The target is an RCK N-terminal domain-containing protein from Pseudomonas.

Target sequence: MTCAEHYIVIGDNALAYNAWRELSARGQAAIRLLPSRTSTAAPDAVLGDPQDAEVLRRAGAERAVAILAMLDDDSHNLAVLRALQALACSALTVVTVNDSRNLPRIRQLRPGAVIAPVMEDGGVAARIVQGGQIPLDLLPHCVLQQESAAGEHGFS

Starting minibinder: MSKKEIKKELKKVIASTFSGYFKEKLKEIGDDDDDDDEKAEKIAKFLLELAEDESINEFHFSFSKN

Predicted complex (target, then binder):
């Protein structure tokens, strides 16, 4: 019996490391995919260019349940999404958007989820798509969006 | 695991991850105000509450300087 029960976390930054640590702490099998070895790399981390289909296959992309593309460069995350689509992976894809101006480009690839932890002028903003409400005292630090309109995703 | 269960797990992971990341980024912008930790805790608690809401599919988080 084979089981595609692992997560792939792509990125060597603090956000990616913490996501991998949290998955592991919750009892999930999680593999790091890193462009190069870091001081925090586990022995089972896969090293290589995450845009490369063979590197993604070596990390188990074709059998993973979810793949989190959390690189610091939005064009690199886009390239990873394109590579995953070319592999026809069934994994739920999660992608970070580090510059909010790239959000429309990322969404065109229809990832399963988007994380937008980017720095913008005028405060901290966060977006939660579909159904979320944000308490008024958090608005300067978060932006939430409801994905209920057909094909439209606004920033407010 | 079903796709629904995977999404729920990821939402909780993202909420926990953002708590640490958000606190770190507040410190990096040089405003070591003692209420930055309180703001980070409030946002983390709010995100964890949203993680239980099955209708929420994406987290979009941006940090901007005021």

Every structure and binding verdict here comes from computation rather than experiment.

The first mutant is L10I, in the binder's first helix. The starting design has no reliable placement on the target, so its residues, Leu10 included, have no contacts to assign. The L10I variant is predicted to bind about equally, and the parent sequence (the best design so far) stays as it is. Ile10 does settle against target Tyr7, Ala66, Leu92 and Val94, but trading one aliphatic side chain for its isomer probably adds little.

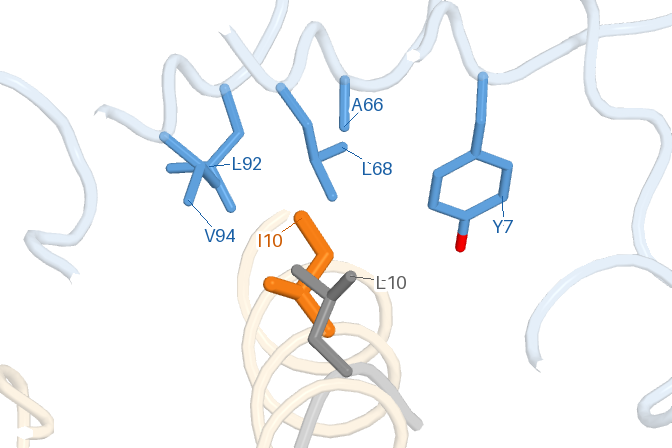
L10I, with the old side chain in gray, the new one in orange, and target Tyr7, Ala66, Leu68, Leu92 and Val94 in blue. Throughout, dashed lines are the polar contacts of just the one model drawn; the discussion ignores those that don't recur across predictions.

Next, F63W in the binder's strand joins the loop edits N57Y and N66Q. Carrying these, the modelled complex appears less stable than with the parent sequence. All three side chains grow, but without a dependable binding mode I can't blame crowding.

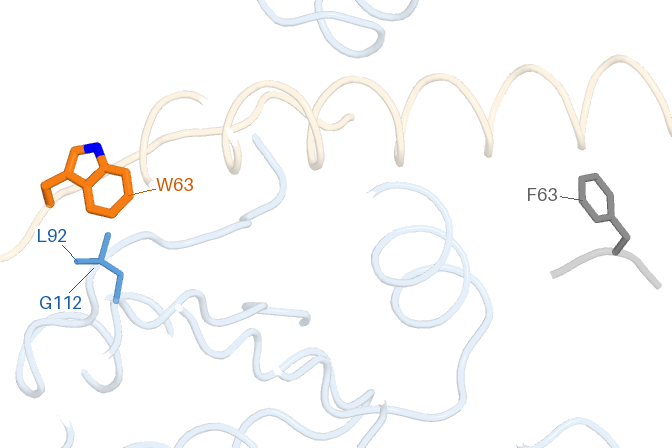
F63W near target Leu92 and Gly112, with the old binder overlaid on the new pose.

K39Q removes a positive charge from the binder's second helix. I'd call it neutral for predicted binding. The docking stays uncertain, and this charge seems to matter little here.

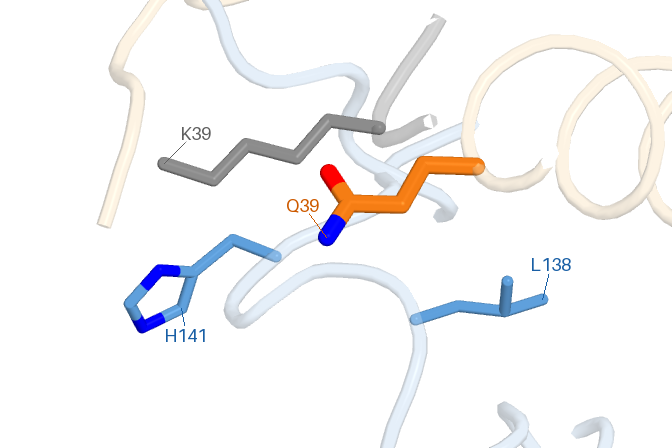
K39Q with target Leu138 and His141.

E9L and V13A change the first helix, alongside N66D at the binder's C-terminus. This variant is expected to bind worse. No trustworthy contacts emerge; losing valine's hydrophobic bulk could hurt, but so could either charge change.

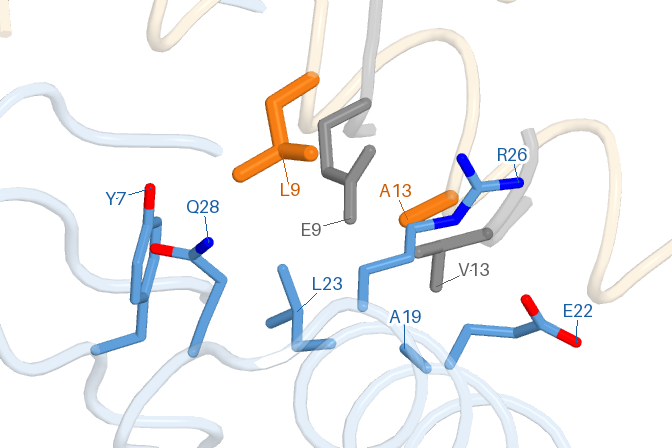
V13A and E9L with target Tyr7, Glu22, Leu23, Arg26 and Gln28.

F18S replaces an aromatic ring in the first helix with a small polar group. With this edit, the computed complex looks less stable than with the parent sequence. The placement is unresolved, so a preference for something hydrophobic at position 18 is only an inference.

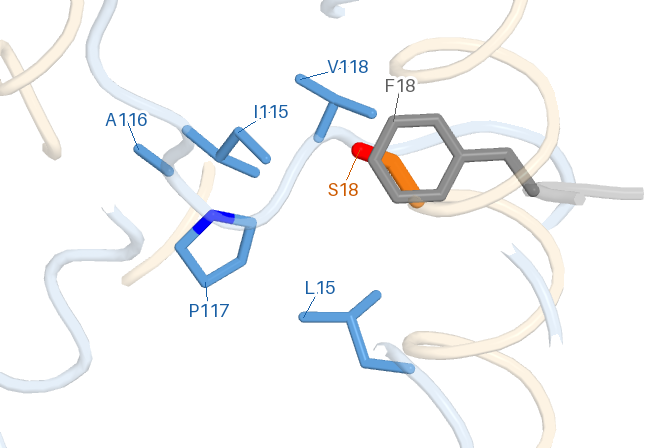
F18S with target Leu15, Ile115 and Pro117.

Another mutant combines F46Y in the second helix with S62I and S64V in the strand. I'd rate the set neutral for modelled binding. Beta-branched residues generally suit strands, yet these still leave the binder without a defined position on the target.

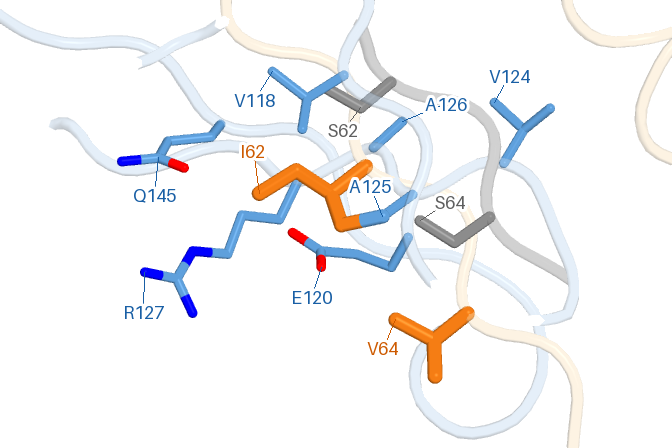
S62I and S64V with target Val118, Glu120 and Ala125.

I14E puts an acid in place of a first-helix isoleucine. The I14E variant is predicted to bind worse. There are no reliable contacts to consult, though a charge would be costly if this position needs to be buried.

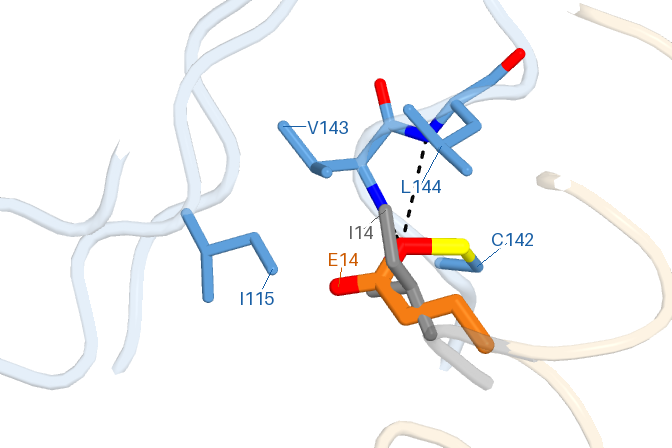
I14E with target Ile115, Cys142, Val143 and Leu144.

I56V and N57D alter the loop before the strand, and S64I the strand itself. Carrying all three, the modelled complex appears as stable as with the parent sequence. The binding mode remains ambiguous and offers no explanation.

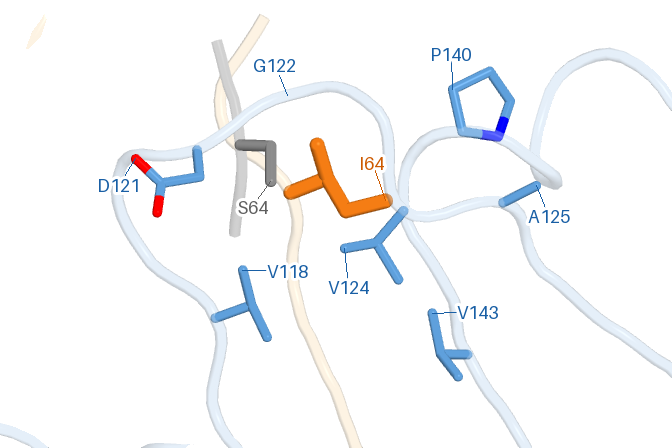
S64I near target Val118, Val124 and Ala125, with the old binder superimposed on the new pose.

I6L and F22Y in the first helix come with S64T in the strand. I'd call this a loser for predicted binding. Each swap is conservative, and with no settled interface I can't tell which is responsible.

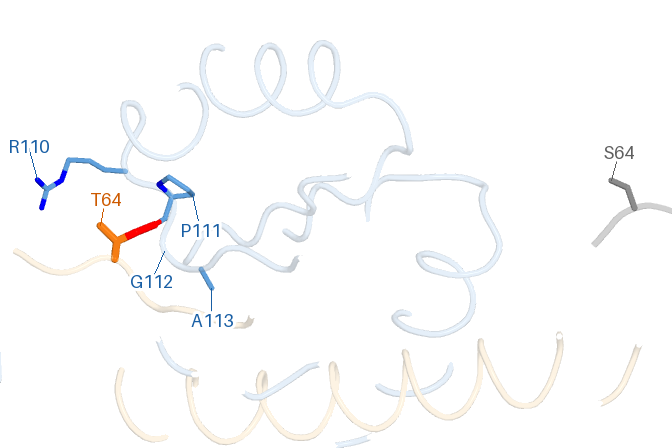
S64T near target Arg110 through Ala113, with the old binder overlaid on the new pose.

L10Y, N57E and F63R span the first helix, loop and strand. This variant is computed to bind worse. Its placement is doubtful too, leaving the bulkier Tyr10 and both new charges as possible causes.

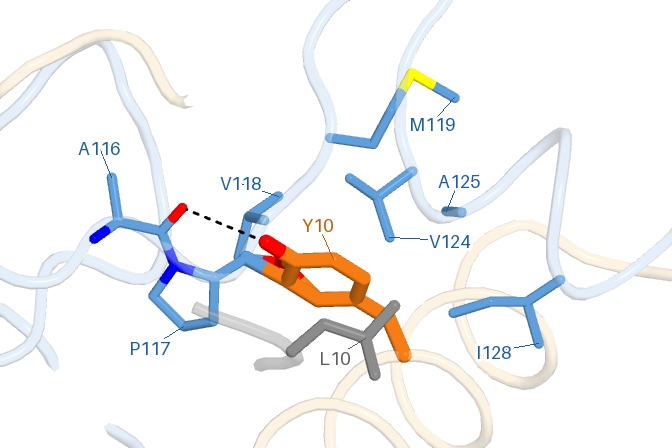
L10Y near target Pro117, Val118 and Ile128, with the old binder superimposed on the new pose.

I56S makes a hydrophobic loop residue small and polar. With it, the predicted complex looks about as stable as with the parent sequence. Docking is still unclear, but the isoleucine seems dispensable in this background.

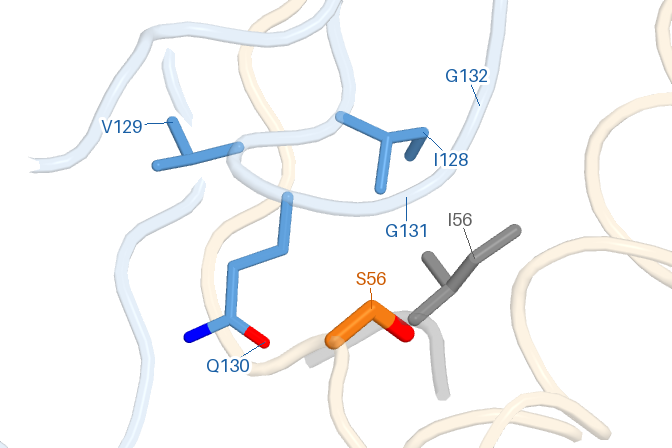
I56S with target Ile128 through Gly132.

S62F exchanges a strand serine for a large aromatic residue. I'd call it neutral for expected binding. Extra hydrophobic surface here is apparently not enough to fix the binder in place, and the parent sequence is still the starting design.

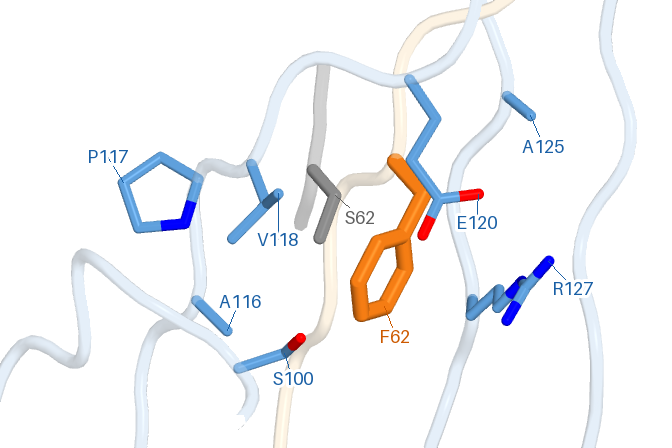
S62F with target Ala116, Val118, Glu120 and Ala125.

The next mutant has F18L in the first helix, plus F61L and S64V in the strand, all at positions with no assignable contacts so far. It is predicted to bind better and becomes the parent sequence. The binder now has a defined pose: Leu18 rests on target Ile115, Leu61 makes a backbone-to-backbone hydrogen bond with target Ala116, and Val64 meets target Gly123. The leucines may fit where the larger rings do not, letting helix and strand dock together. S64V was already part of a neutral set, which hints at the leucines, but no mutant isolates them.

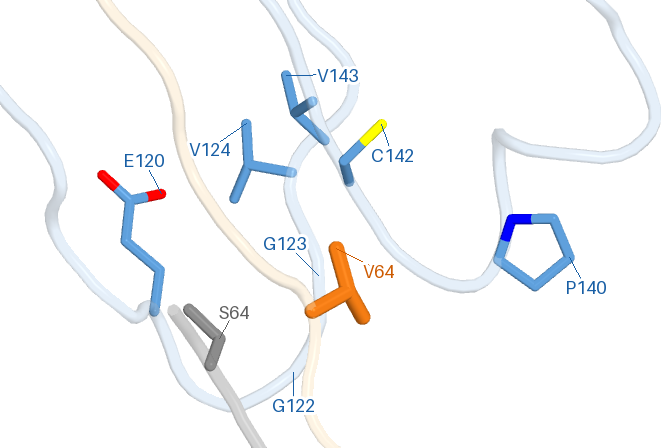
S64V with target Glu120, Gly122, Gly123 and Val124.

K3L, L10V and L18V all fall in the first helix. Binder Lys3 grazes target Leu92, Leu10 sits among target Tyr7, Ala66, Leu68, Leu92 and Val94, and Leu18 covers target Ile115. Carrying these edits, the modelled complex appears less stable than with the parent sequence. The defined pose is lost. Valine is shorter than leucine and less comfortable in a helix, so it may weaken both hydrophobic contacts, although K3L could contribute.

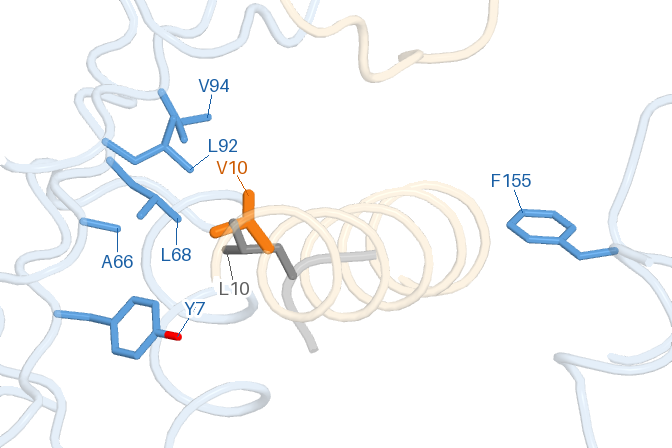
L10V with target Tyr7, Ala66, Leu68, Leu92 and Val94.

S16V changes a first-helix serine that lies against target Glu22 and hydrogen-bonds to it. I'd call S16V a big winner for predicted binding, and it is carried forward. Val16 gives up the hydrogen bond but still leans on Glu22, and the binder repositions. Binder Asn57 and Phe59 gain backbone hydrogen bonds with target Val114, Leu18 reaches target Pro117, and Glu9 loses its packing against target Gln28. The gain plausibly comes from this longer strand pairing, perhaps because releasing the serine's bond lets the binder seat differently.

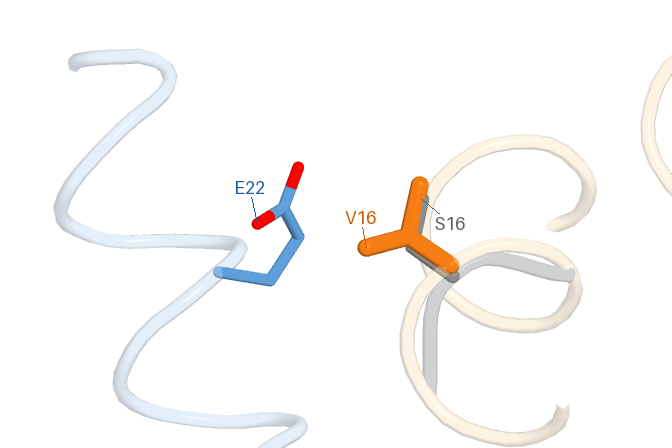
S16V with target Glu22.

Now take I43V and F46Y in the second helix, with S62I in the strand. Binder Ile43 brushes target Leu144, Phe46 packs against that leucine, and Ser62 shares a backbone hydrogen bond with target Val143. The variant is expected to bind better, and all three edits join the parent sequence.

Ile62 now nestles against target Val118, Glu120 and Ile128, while Val43 and Tyr46 make no lasting target contact. Binder Lys7 gains a hydrogen bond to the backbone of target Gly112. Binder Glu9 loses packing on target Arg26 and a hydrogen bond to target Gln28, and binder Lys12 is no longer close to Arg26's like charge. The new packing and reduced repulsion are plausible reasons, though no edit is isolated. F46Y and S62I were in a neutral set earlier, so their value may depend on an already docked binder.

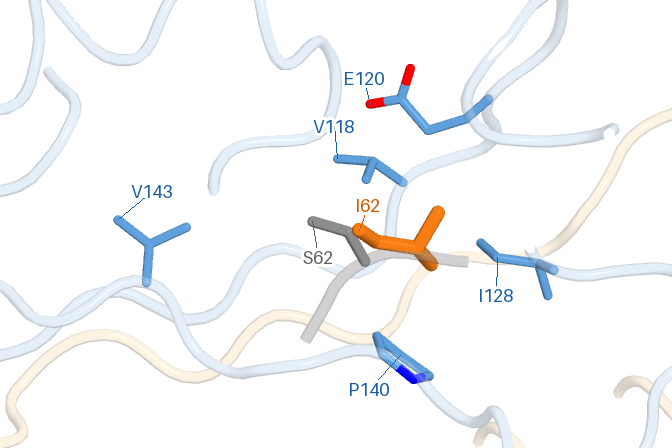
S62I with target Val118, Glu120, Ile128 and Val143.

K3L returns, this time with K42M and V43W in the second helix. Binder Lys3 hydrogen-bonds to the backbone of target Ser90, while Lys42 and Val43 have no consistent target partner. With these edits, the computed complex appears less stable than with the parent sequence. Met42 reaches target Asp137, and Trp43 contacts target Ile128, Ile134, Pro135 and Leu138, but the binder moves and Leu3 only skims target Leu92. The lost hydrogen bond, or displacement by the bulky tryptophan, may outweigh the added contacts.

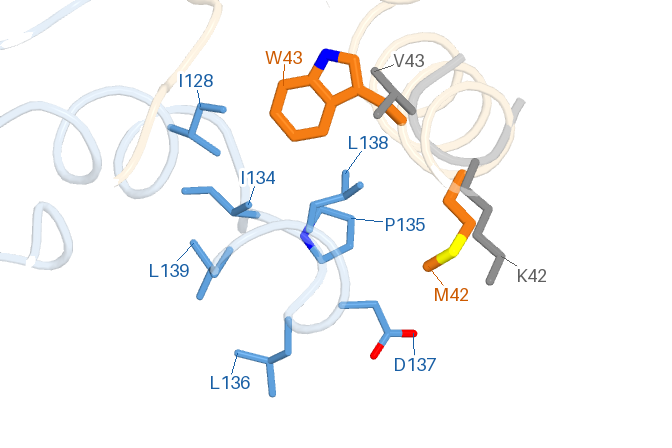
V43W and K42M with target Ile128, Ile134, Pro135, Asp137 and Leu138.

The best design overall carries S16V, F18L, I43V, F46Y, F61L, S62I and S64V. It has a confidently modelled interface and is predicted to bind far better than the start.

Final sequence: MSKKEIKKELKKVIAVTLSGYFKEKLKEIGDDDDDDDEKAEKVAKYLLELAEDESINEFHLIFVKN

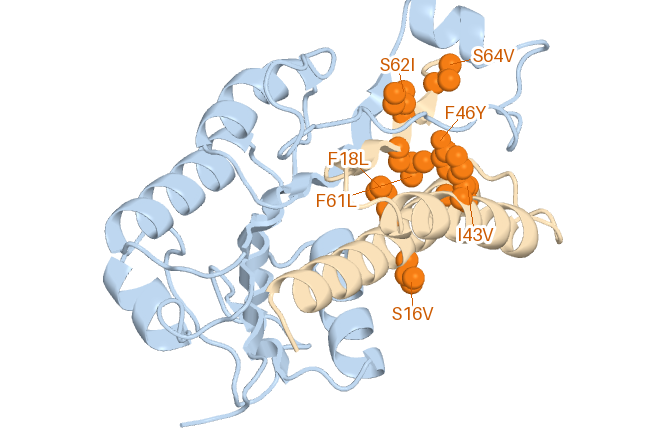
The final complex, with the target in pale blue, the binder in pale orange, and side chains that differ from the start as orange spheres.

For this target, the predictions favor a paired strand beside a helix with a hydrophobic face. Binder Asn57, Phe59, Leu61, Phe63 and Lys65 form a ladder of backbone hydrogen bonds along target Val114, Ala116, Val118 and Glu120. Beta-branched hydrophobic residues appear to suit binder positions 62 and 64, with Ile62 on target Val118 and Ile128, and Val64 on target Ala125.

On the helix, the models favor aliphatic side chains: Leu10 against target Tyr7, Leu68 and Val94, Val13 against target Leu23, and Ile14 and Leu18 against target Ile115. Valine at position 16, beside target Glu22, is the one gain traceable to a single edit. Polar contacts complete the interface, with binder Glu9 and Glu58 forming salt bridges to target Arg26 and Arg107, and binder Lys3 and Lys7 bonding to the target backbone.

The predictions argue against an acid at binder position 14 or serine at 18. Less certainly, since these edits came in groups, they also disfavor shortening Leu10 and Leu18 to valine, replacing Lys3 with leucine, and putting tryptophan at position 43.